Nanobody mutations against a Marsarchaeota nucleotidyl transferase domain protein

The target was a polymerase nucleotidyl transferase domain-containing protein from Candidatus Marsarchaeota, possibly a single domain of it.

Target sequence: MEPLRTLKTLKAWRSLVDTIKTELKEHFEEMYVYGSVLTGRLTGSSDIDVILVCTNCNVTQAKIMAYQIIEKKIGYENSLLFDITVIKYENKHKPPYLWLLKGAQRIF

Starting nanobody (VHH) sequence: EVQLVESGGGLVQPGRSLTLSCAASGFTGSPSYMGWYRQAPGKQRELVAAIHIKVTQYADSVKGRFTISRDNAKNSIYLQMNSLRPEDTALYYCAAKPSFDGPAYWGQGTQVTVSS

In silico complex, binder last:
């Protein structure tokens, strides 16, 4: 990775999320960001950690679709910064997501 | 000119392991999708394993036995094939796409033969 360029991009993570969120909202009910981008303790190996919530989906296929949307909107290199987890709505109220979501920023 | 060069094929006994490699060159940037496909005589080409960004996919017949990995710096993918079976015998092709909506590019293939 290019540490300084990657770190600068990670500090601007909200702009990337704003770019992708509209099309993701067409396919997912909720989106959250969590982890080191919120704390500001970023390194060149940090990710933009995202939880996407769906109700009636195949989570594996939904994750595949999510990365296709992200690549289309922000390109391959910026897409590598995202770590996408898809969960069903029923699981958001169970560990570990119960605690992860308490510290997360809800995007939609 | 885009080129995909496979290597690592060969003749192995059932139960043994083999590692395939594929190096991609000639793309303007890094291809977002790279994968392994295989075709046995008289059969259709089928997906074996692929990586798109951070998502991996495997054919059901190889899950738990095969592992795909990617070295982004080299635009290369690898297929670690463990517990090989005679039905894994096929010509293995590397494929790459610049983007998920873009055209697929194919290598010439490397033969894997699993036999006593």
């Amino acid at each position: 990775m290019e540490p300084l360029r990657t770190l600068k991009t990670l500090k601007a993570w909200r702009s990337l999320v704003d770019t992708i969120k509209t099309e993701l909202k067409e396919h997912f009910e909720e989106m959250y960001v969590y982890g080191s981008v919120l704390t500001g303790r970023l390194t060149g190996s940090s990710d933009i950690d995202v939880i996407l919530v769906c109700t009636n989906c195949n989570v594996t296929q939904a994750k595949i679709m999510a990365y296709q949307i992200i690549e289309k909107k922000i390109g391959y290199e910026n897409s590598l910064l995202f770590d996408i987890t898809v969960i069903k709505y029923e699981n958001k109220h169970k560990p570990p997501y119960l605690w992860l979501l308490k510290g997360a920023q809800r995007i939609f | 000119e885009v080129q995909l060069v496979e290597s690592g094929g060969g003749l192995v006994q059932p139960g043994r392991s083999l590692t395939l490699s594929c190096a991609a060159s000639g793309f303007t940037g890094s291809p977002s999708y790279m994968g392994w496909y295989r075709q046995a005589p008289g059969k259709q080409r089928e997906l074996v394993a692929a990586i798109h960004i951070k998502v991996t996919q495997y054919a059901d017949s190889v899950k738990g036995r095969f592992t795909i990995s990617r070295d982004n710096a080299k635009n290369s993918i690898y297929l670690q094939m463990n517990s090989l079976r005679p039905e894994d015998t096929a010509l293995y092709y590397c494929a790459a796409k610049p983007s998920f909506d873009g055209p697929a590019y194919w290598g010439q293939g490397t033969q894997v033969t699993v036999s006593s």

The site was mostly helical, including target residues K63, I64, Y67, Q68, E71, Y76, S79 and L80, with F82 on a strand and D47 in a loop. Numbering runs sequentially along each chain and follows no antibody scheme. None of these nanobodies was made or assayed; all structures and binding effects were computed.

1. H52→F, in the binder's CDR2, was predicted to strengthen binding. Histidine had rested against target Y67 and Q68 and hydrogen-bonded to E71. Phenylalanine gave up that bond but kept the packing and also reached target I64, while binder K54 lost a hydrogen bond to the target's F82 backbone. The added nonpolar contact probably outweighed both losses, and F52 was carried forward.

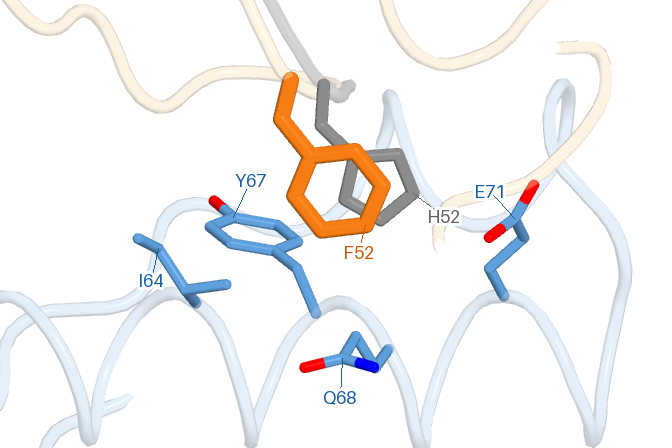
H52→F beside target I64, Y67, Q68 and E71, with the old side chain gray, the new one orange and target residues blue. These views use one predicted model apiece and draw its polar contacts as dashes; the discussion ignores those that don't recur across predictions.

2. With Q57→N + A104→L, computed binding went down sharply. Binder Q57 in CDR2 had only grazed target I64, and A104 in CDR3 had made no consistent contact. The variant could not be placed reliably on the target, a result those sparse contacts did not explain.

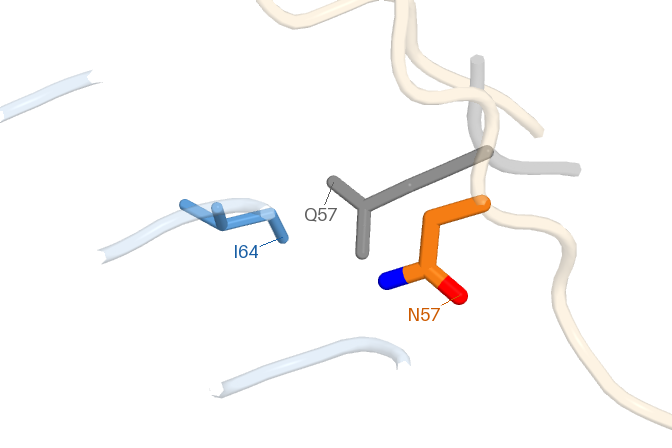
Q57→N near target I64.

3. Predicted affinity was far lower after I53→N. This CDR2 isoleucine had nestled among target Y67, E71, Y76, S79 and L80, and no dependable binding mode emerged with asparagine. A polar amide was probably a poor match for surroundings formed largely by aromatic rings and a leucine.

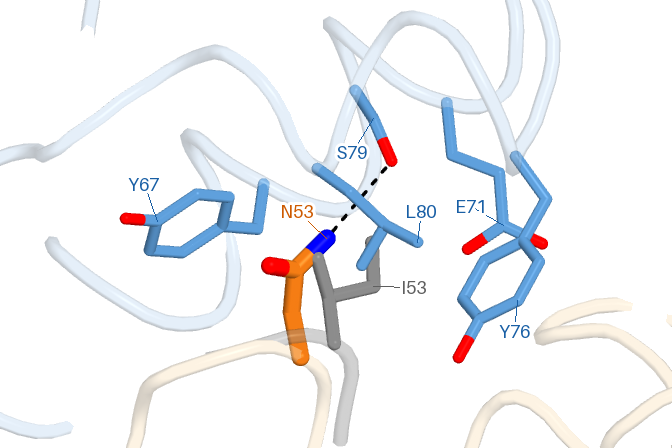
I53→N among target Y67, E71, Y76, S79 and L80.

4. I53→M + K54→R was predicted to be very harmful. Next to the I53 cluster, binder K54 had formed a salt bridge with target D47, lain along Y67 and L80, and hydrogen-bonded to the L80 backbone. The mutations preserved hydrophobicity and charge, yet the complex became uncertain. Side-chain shape may therefore have mattered, although either mutation could have been responsible.

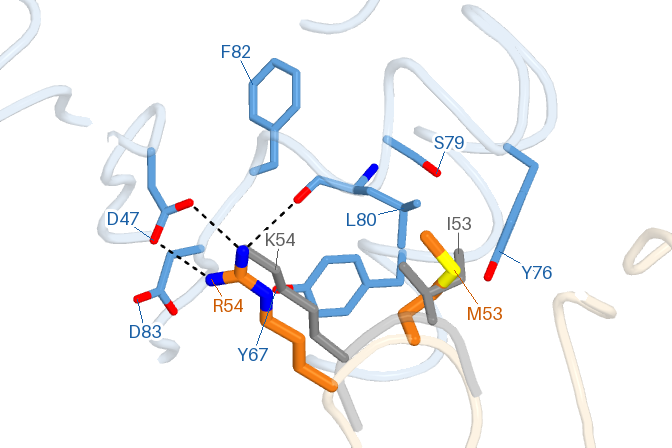
I53→M + K54→R with target residues including D47, Y67, Y76 and L80.

5. The modelled interface deteriorated with S32→G + S99→G. In CDR1, S32 had hydrogen-bonded to target E71 and leaned on Y76, whereas glycine only brushed them. In CDR3, position 99 lost its faint contact with E71. Binder I53 also slipped off target L80, although K54 regained its bond to the F82 backbone and framework R70 gained packing against Y76. Losing the S32 hydroxyl was a plausible cause, but it was not examined alone.

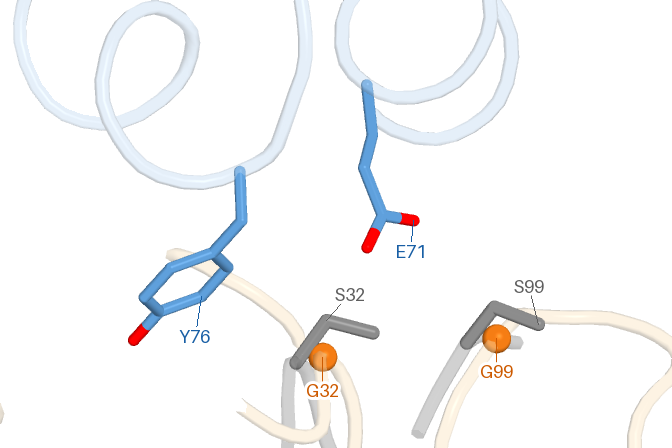
S32→G + S99→G beside target E71 and Y76.

6. I53→F + F100→L was predicted to weaken binding greatly. Binder F100 in CDR3 had covered target I64 and Q68, while I53 had sat between Y67, Y76 and their neighbors. The variant had no trustworthy bound structure. A ring may have been too bulky at 53, or leucine too small at 100.

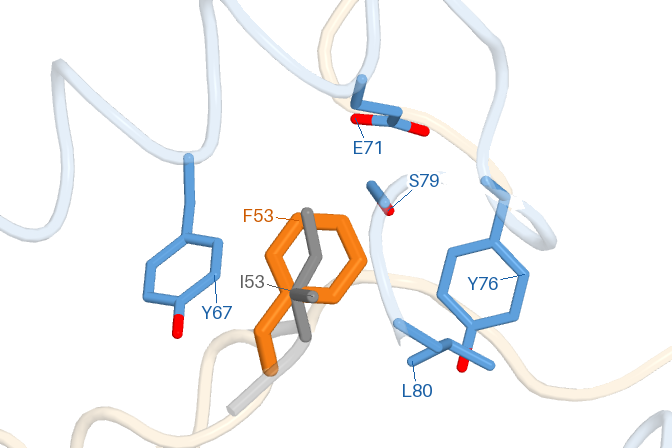
I53→F among target Y67, E71, Y76, S79 and L80.

7. For V55→D + Q57→L, predicted affinity was much lower. Binder V55 had packed against target K63, I64 and Y67, and Q57 had skimmed I64; afterwards the nanobody's placement was unresolved. Burying a carboxylate is costly and offered one explanation, but this pair could not separate the two CDR2 mutations.

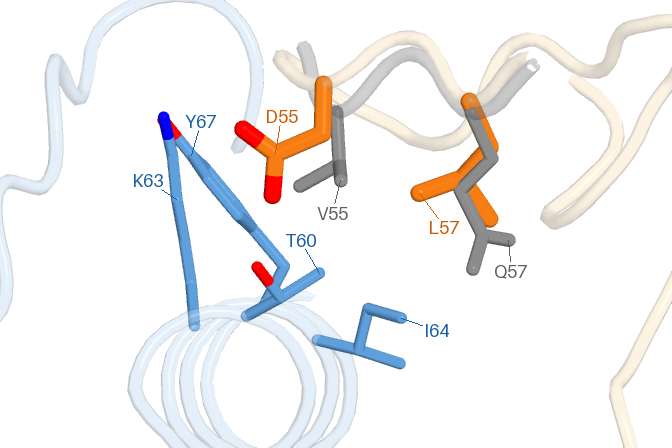
V55→D + Q57→L overlaid on the earlier design's pose, with target T60, K63, I64 and Y67.

8. Q57→N alone sent computed binding steeply down. Asparagine, one methylene shorter than glutamine, no longer kept even a light contact with target I64. That small loss hardly explained so large an effect, but the mutation was evidently enough to account for variant 2 without A104→L.

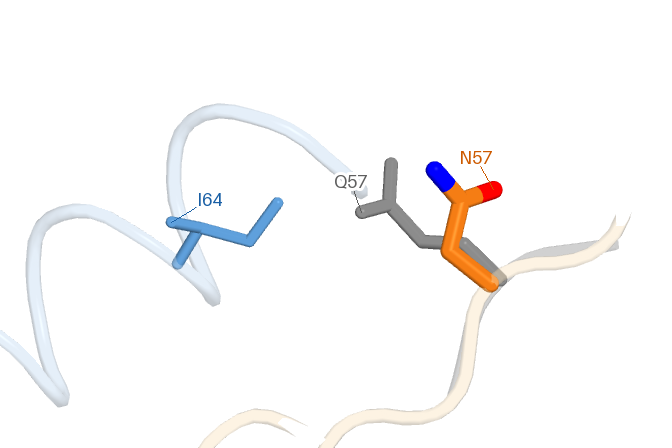
Q57→N and target I64.

9. S30→V + D101→L made the modelled interface deteriorate severely. Valine in CDR1 lay against target Y76 as serine had, while leucine in CDR3 lost the aspartate's marginal contact with Q68. Elsewhere, binder R70 lost its hydrogen bond to Y76 and I53 its contact with L80, although K54 bonded to the F82 backbone again. These changes suggested a shift in how the nanobody sat, which could not be assigned to either mutation.

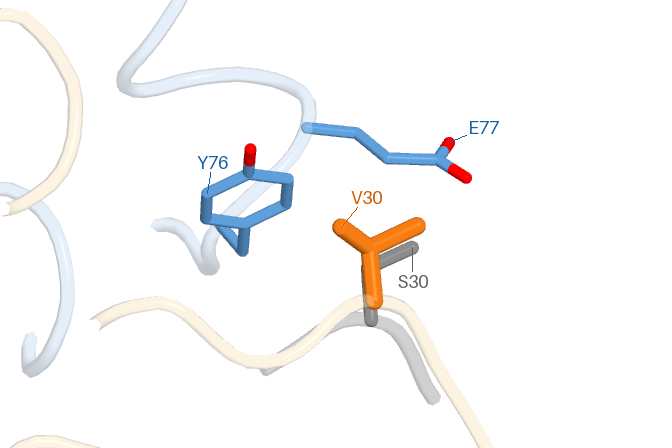
S30→V beside target Y76 and E77.

10. V55→W was predicted to be strongly harmful. Valine had fitted against target K63, I64 and Y67, whereas tryptophan yielded no convincing complex. The large indole probably lacked room against this helix face.

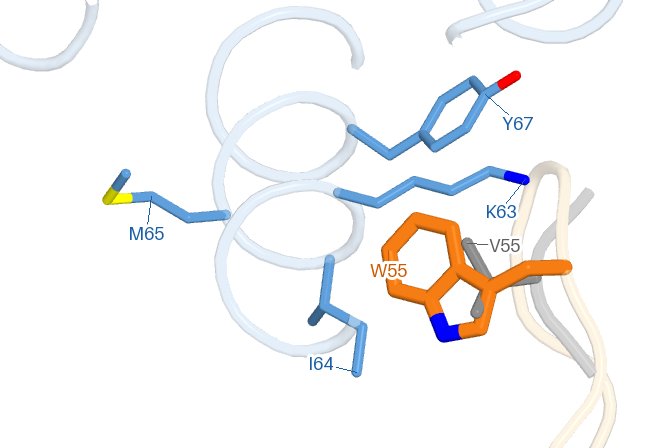
V55→W overlaid on the earlier design's pose, with target K63, I64, M65 and Y67.

11. Computed binding went far down with V55→D alone, and the bound arrangement was again uncertain. Although target K63 offered a positive charge nearby, the surface that valine had covered, including I64 and Y67, apparently favored a nonpolar partner. This mutation was sufficient to explain variant 7, leaving the effect of Q57→L open.

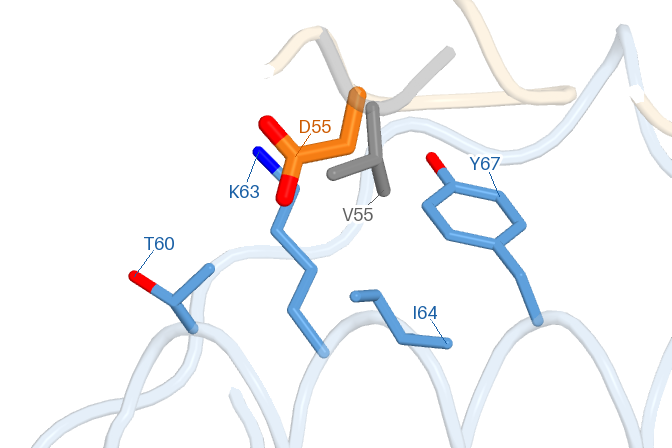
V55→D overlaid on the earlier design's pose, with target T60, K63, I64 and Y67.

12. The modelled interface improved with F100→Y. Tyrosine retained the ring's packing against target I64 and Q68, and neighboring binder D101 gained a hydrogen bond to Q68. The new hydroxyl showed no hydrogen bond of its own to the target, so it may have helped by subtly repositioning CDR3. Y100 joined F52 in the best design so far.

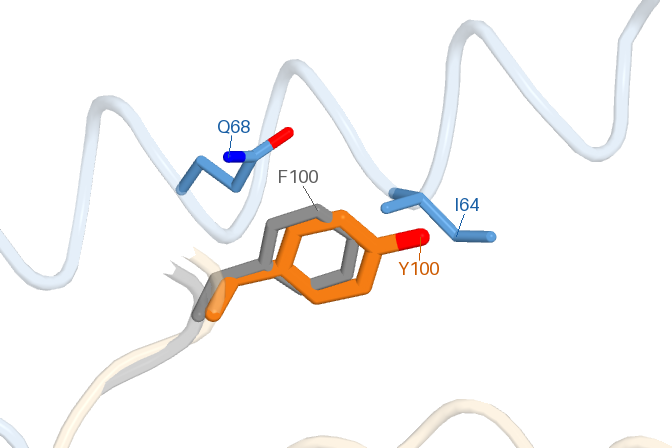
F100→Y against target I64 and Q68.

13. S30→Y was predicted to be harmless, leaving binding about the same. Tyrosine kept the contact with target Y76 and extended to E77. The position seemed to have room for a ring, but the extra contact brought no clear benefit, and serine stayed.

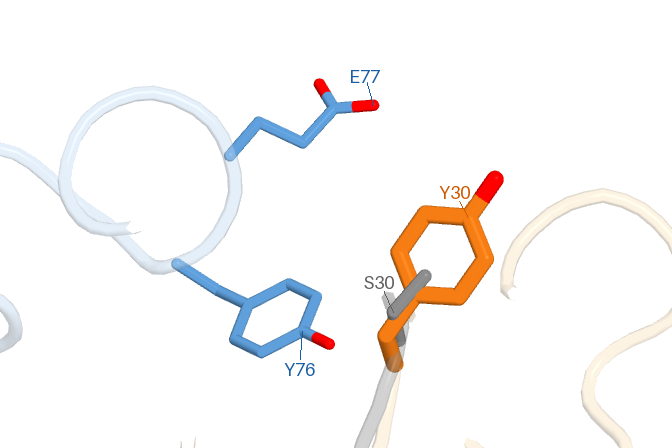
S30→Y beside target Y76 and E77.

14. Predicted affinity was higher with Q57→L + P98→K. Glutamine had only grazed target Q61 and I64, whereas leucine settled against I64. In CDR3, lysine touched target E71 as lightly as proline had. Better hydrophobic packing at 57 was the more visible explanation, though a contribution from the lysine's charge could not be excluded. Both mutations were kept.

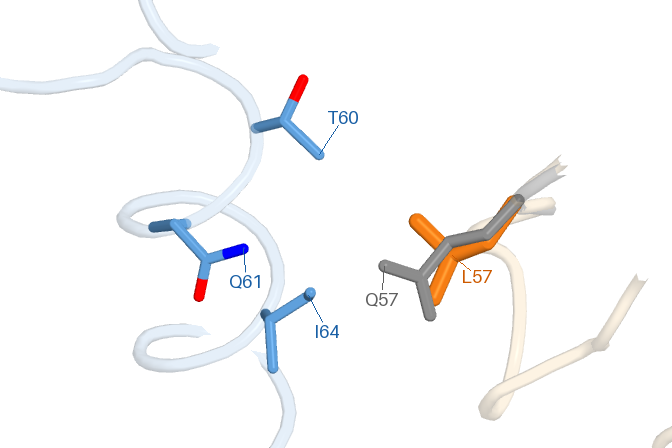
Q57→L near target T60, Q61 and I64.

15. L57→K was predicted to weaken binding drastically. Leucine had packed against target I64, and with lysine no reliable pose remained. A charged group was probably unwelcome beside that hydrophobic side chain.

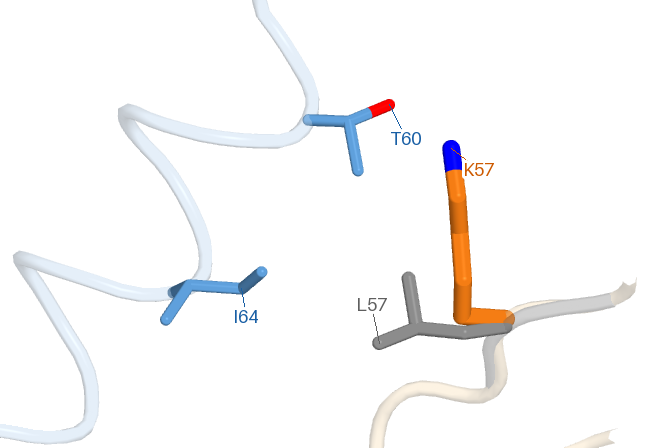
L57→K overlaid on the earlier design's pose, with target T60 and I64.

16. F52→H + L57→Q, which restored two starting residues, gave much lower predicted affinity. Histidine recovered its hydrogen bond to target E71 but lost I64, which glutamine still contacted. Binder Y100 also left I64, and the hydrogen bonds from binder N72 to Y76 and from D101 to Q68 disappeared. Bonds gained from K54 to the F82 backbone and from Y100 to Q68 did not compensate. The result was consistent with a need for nonpolar cover over I64, and the reversions were discarded.

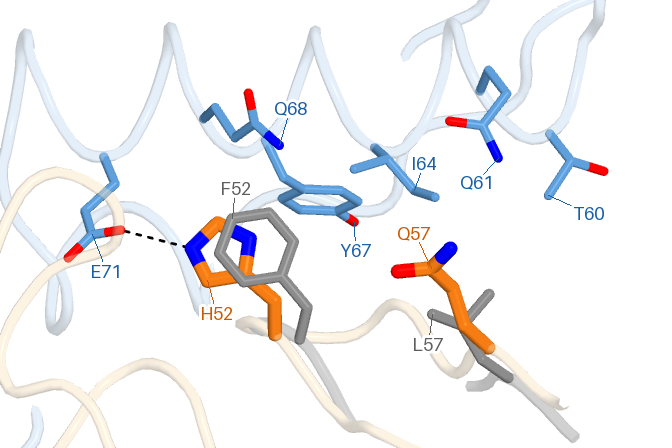
F52→H + L57→Q with target T60, Q61, I64, Y67, Q68 and E71.

The best design overall was variant 14, carrying H52→F + Q57→L + P98→K + F100→Y. Its predicted binding was far stronger than that of the starting nanobody, and its interface was modelled with confidence.

Final sequence: EVQLVESGGGLVQPGRSLTLSCAASGFTGSPSYMGWYRQAPGKQRELVAAIFIKVTLYADSVKGRFTISRDNAKNSIYLQMNSLRPEDTALYYCAAKKSYDGPAYWGQGTQVTVSS

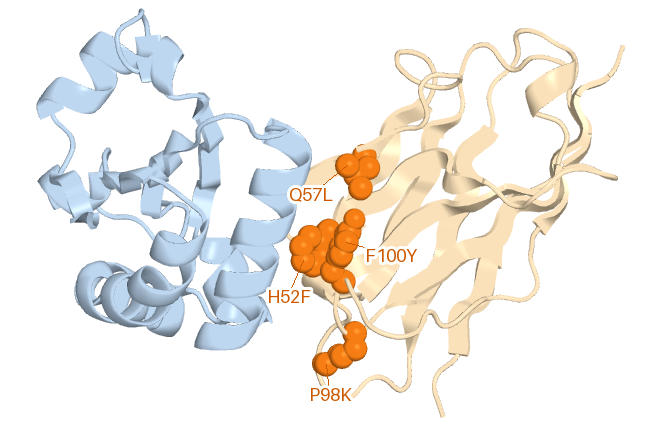
The whole final complex, with the target pale blue, the binder pale orange and side chains that differ from the start as orange spheres.

Against this target, the predictions favored a largely hydrophobic CDR2: phenylalanine at 52 over target I64, Y67 and Q68, isoleucine at 53 among Y67, Y76 and L80, and a compact valine at 55 against K63, I64 and Y67. Leucine at 57, gained together with K98, and tyrosine at 100 in CDR3 completed the cover over target I64. Polar contacts surrounded this core, from binder K54 to target D47 and the L80 backbone, S32 to E71, D101 to Q68, and framework R70 and N72 to Y76. Binder position 30 accepted serine or tyrosine.

The predictions argued against a polar amide at binder position 53, an acidic or very bulky side chain at 55, and asparagine or lysine at 57. Methionine or phenylalanine at 53, arginine at 54, glycine at 32 and leucine at 100 or 101 also appeared in variants with weaker predicted binding, but only alongside a second mutation, so their individual costs remained uncertain.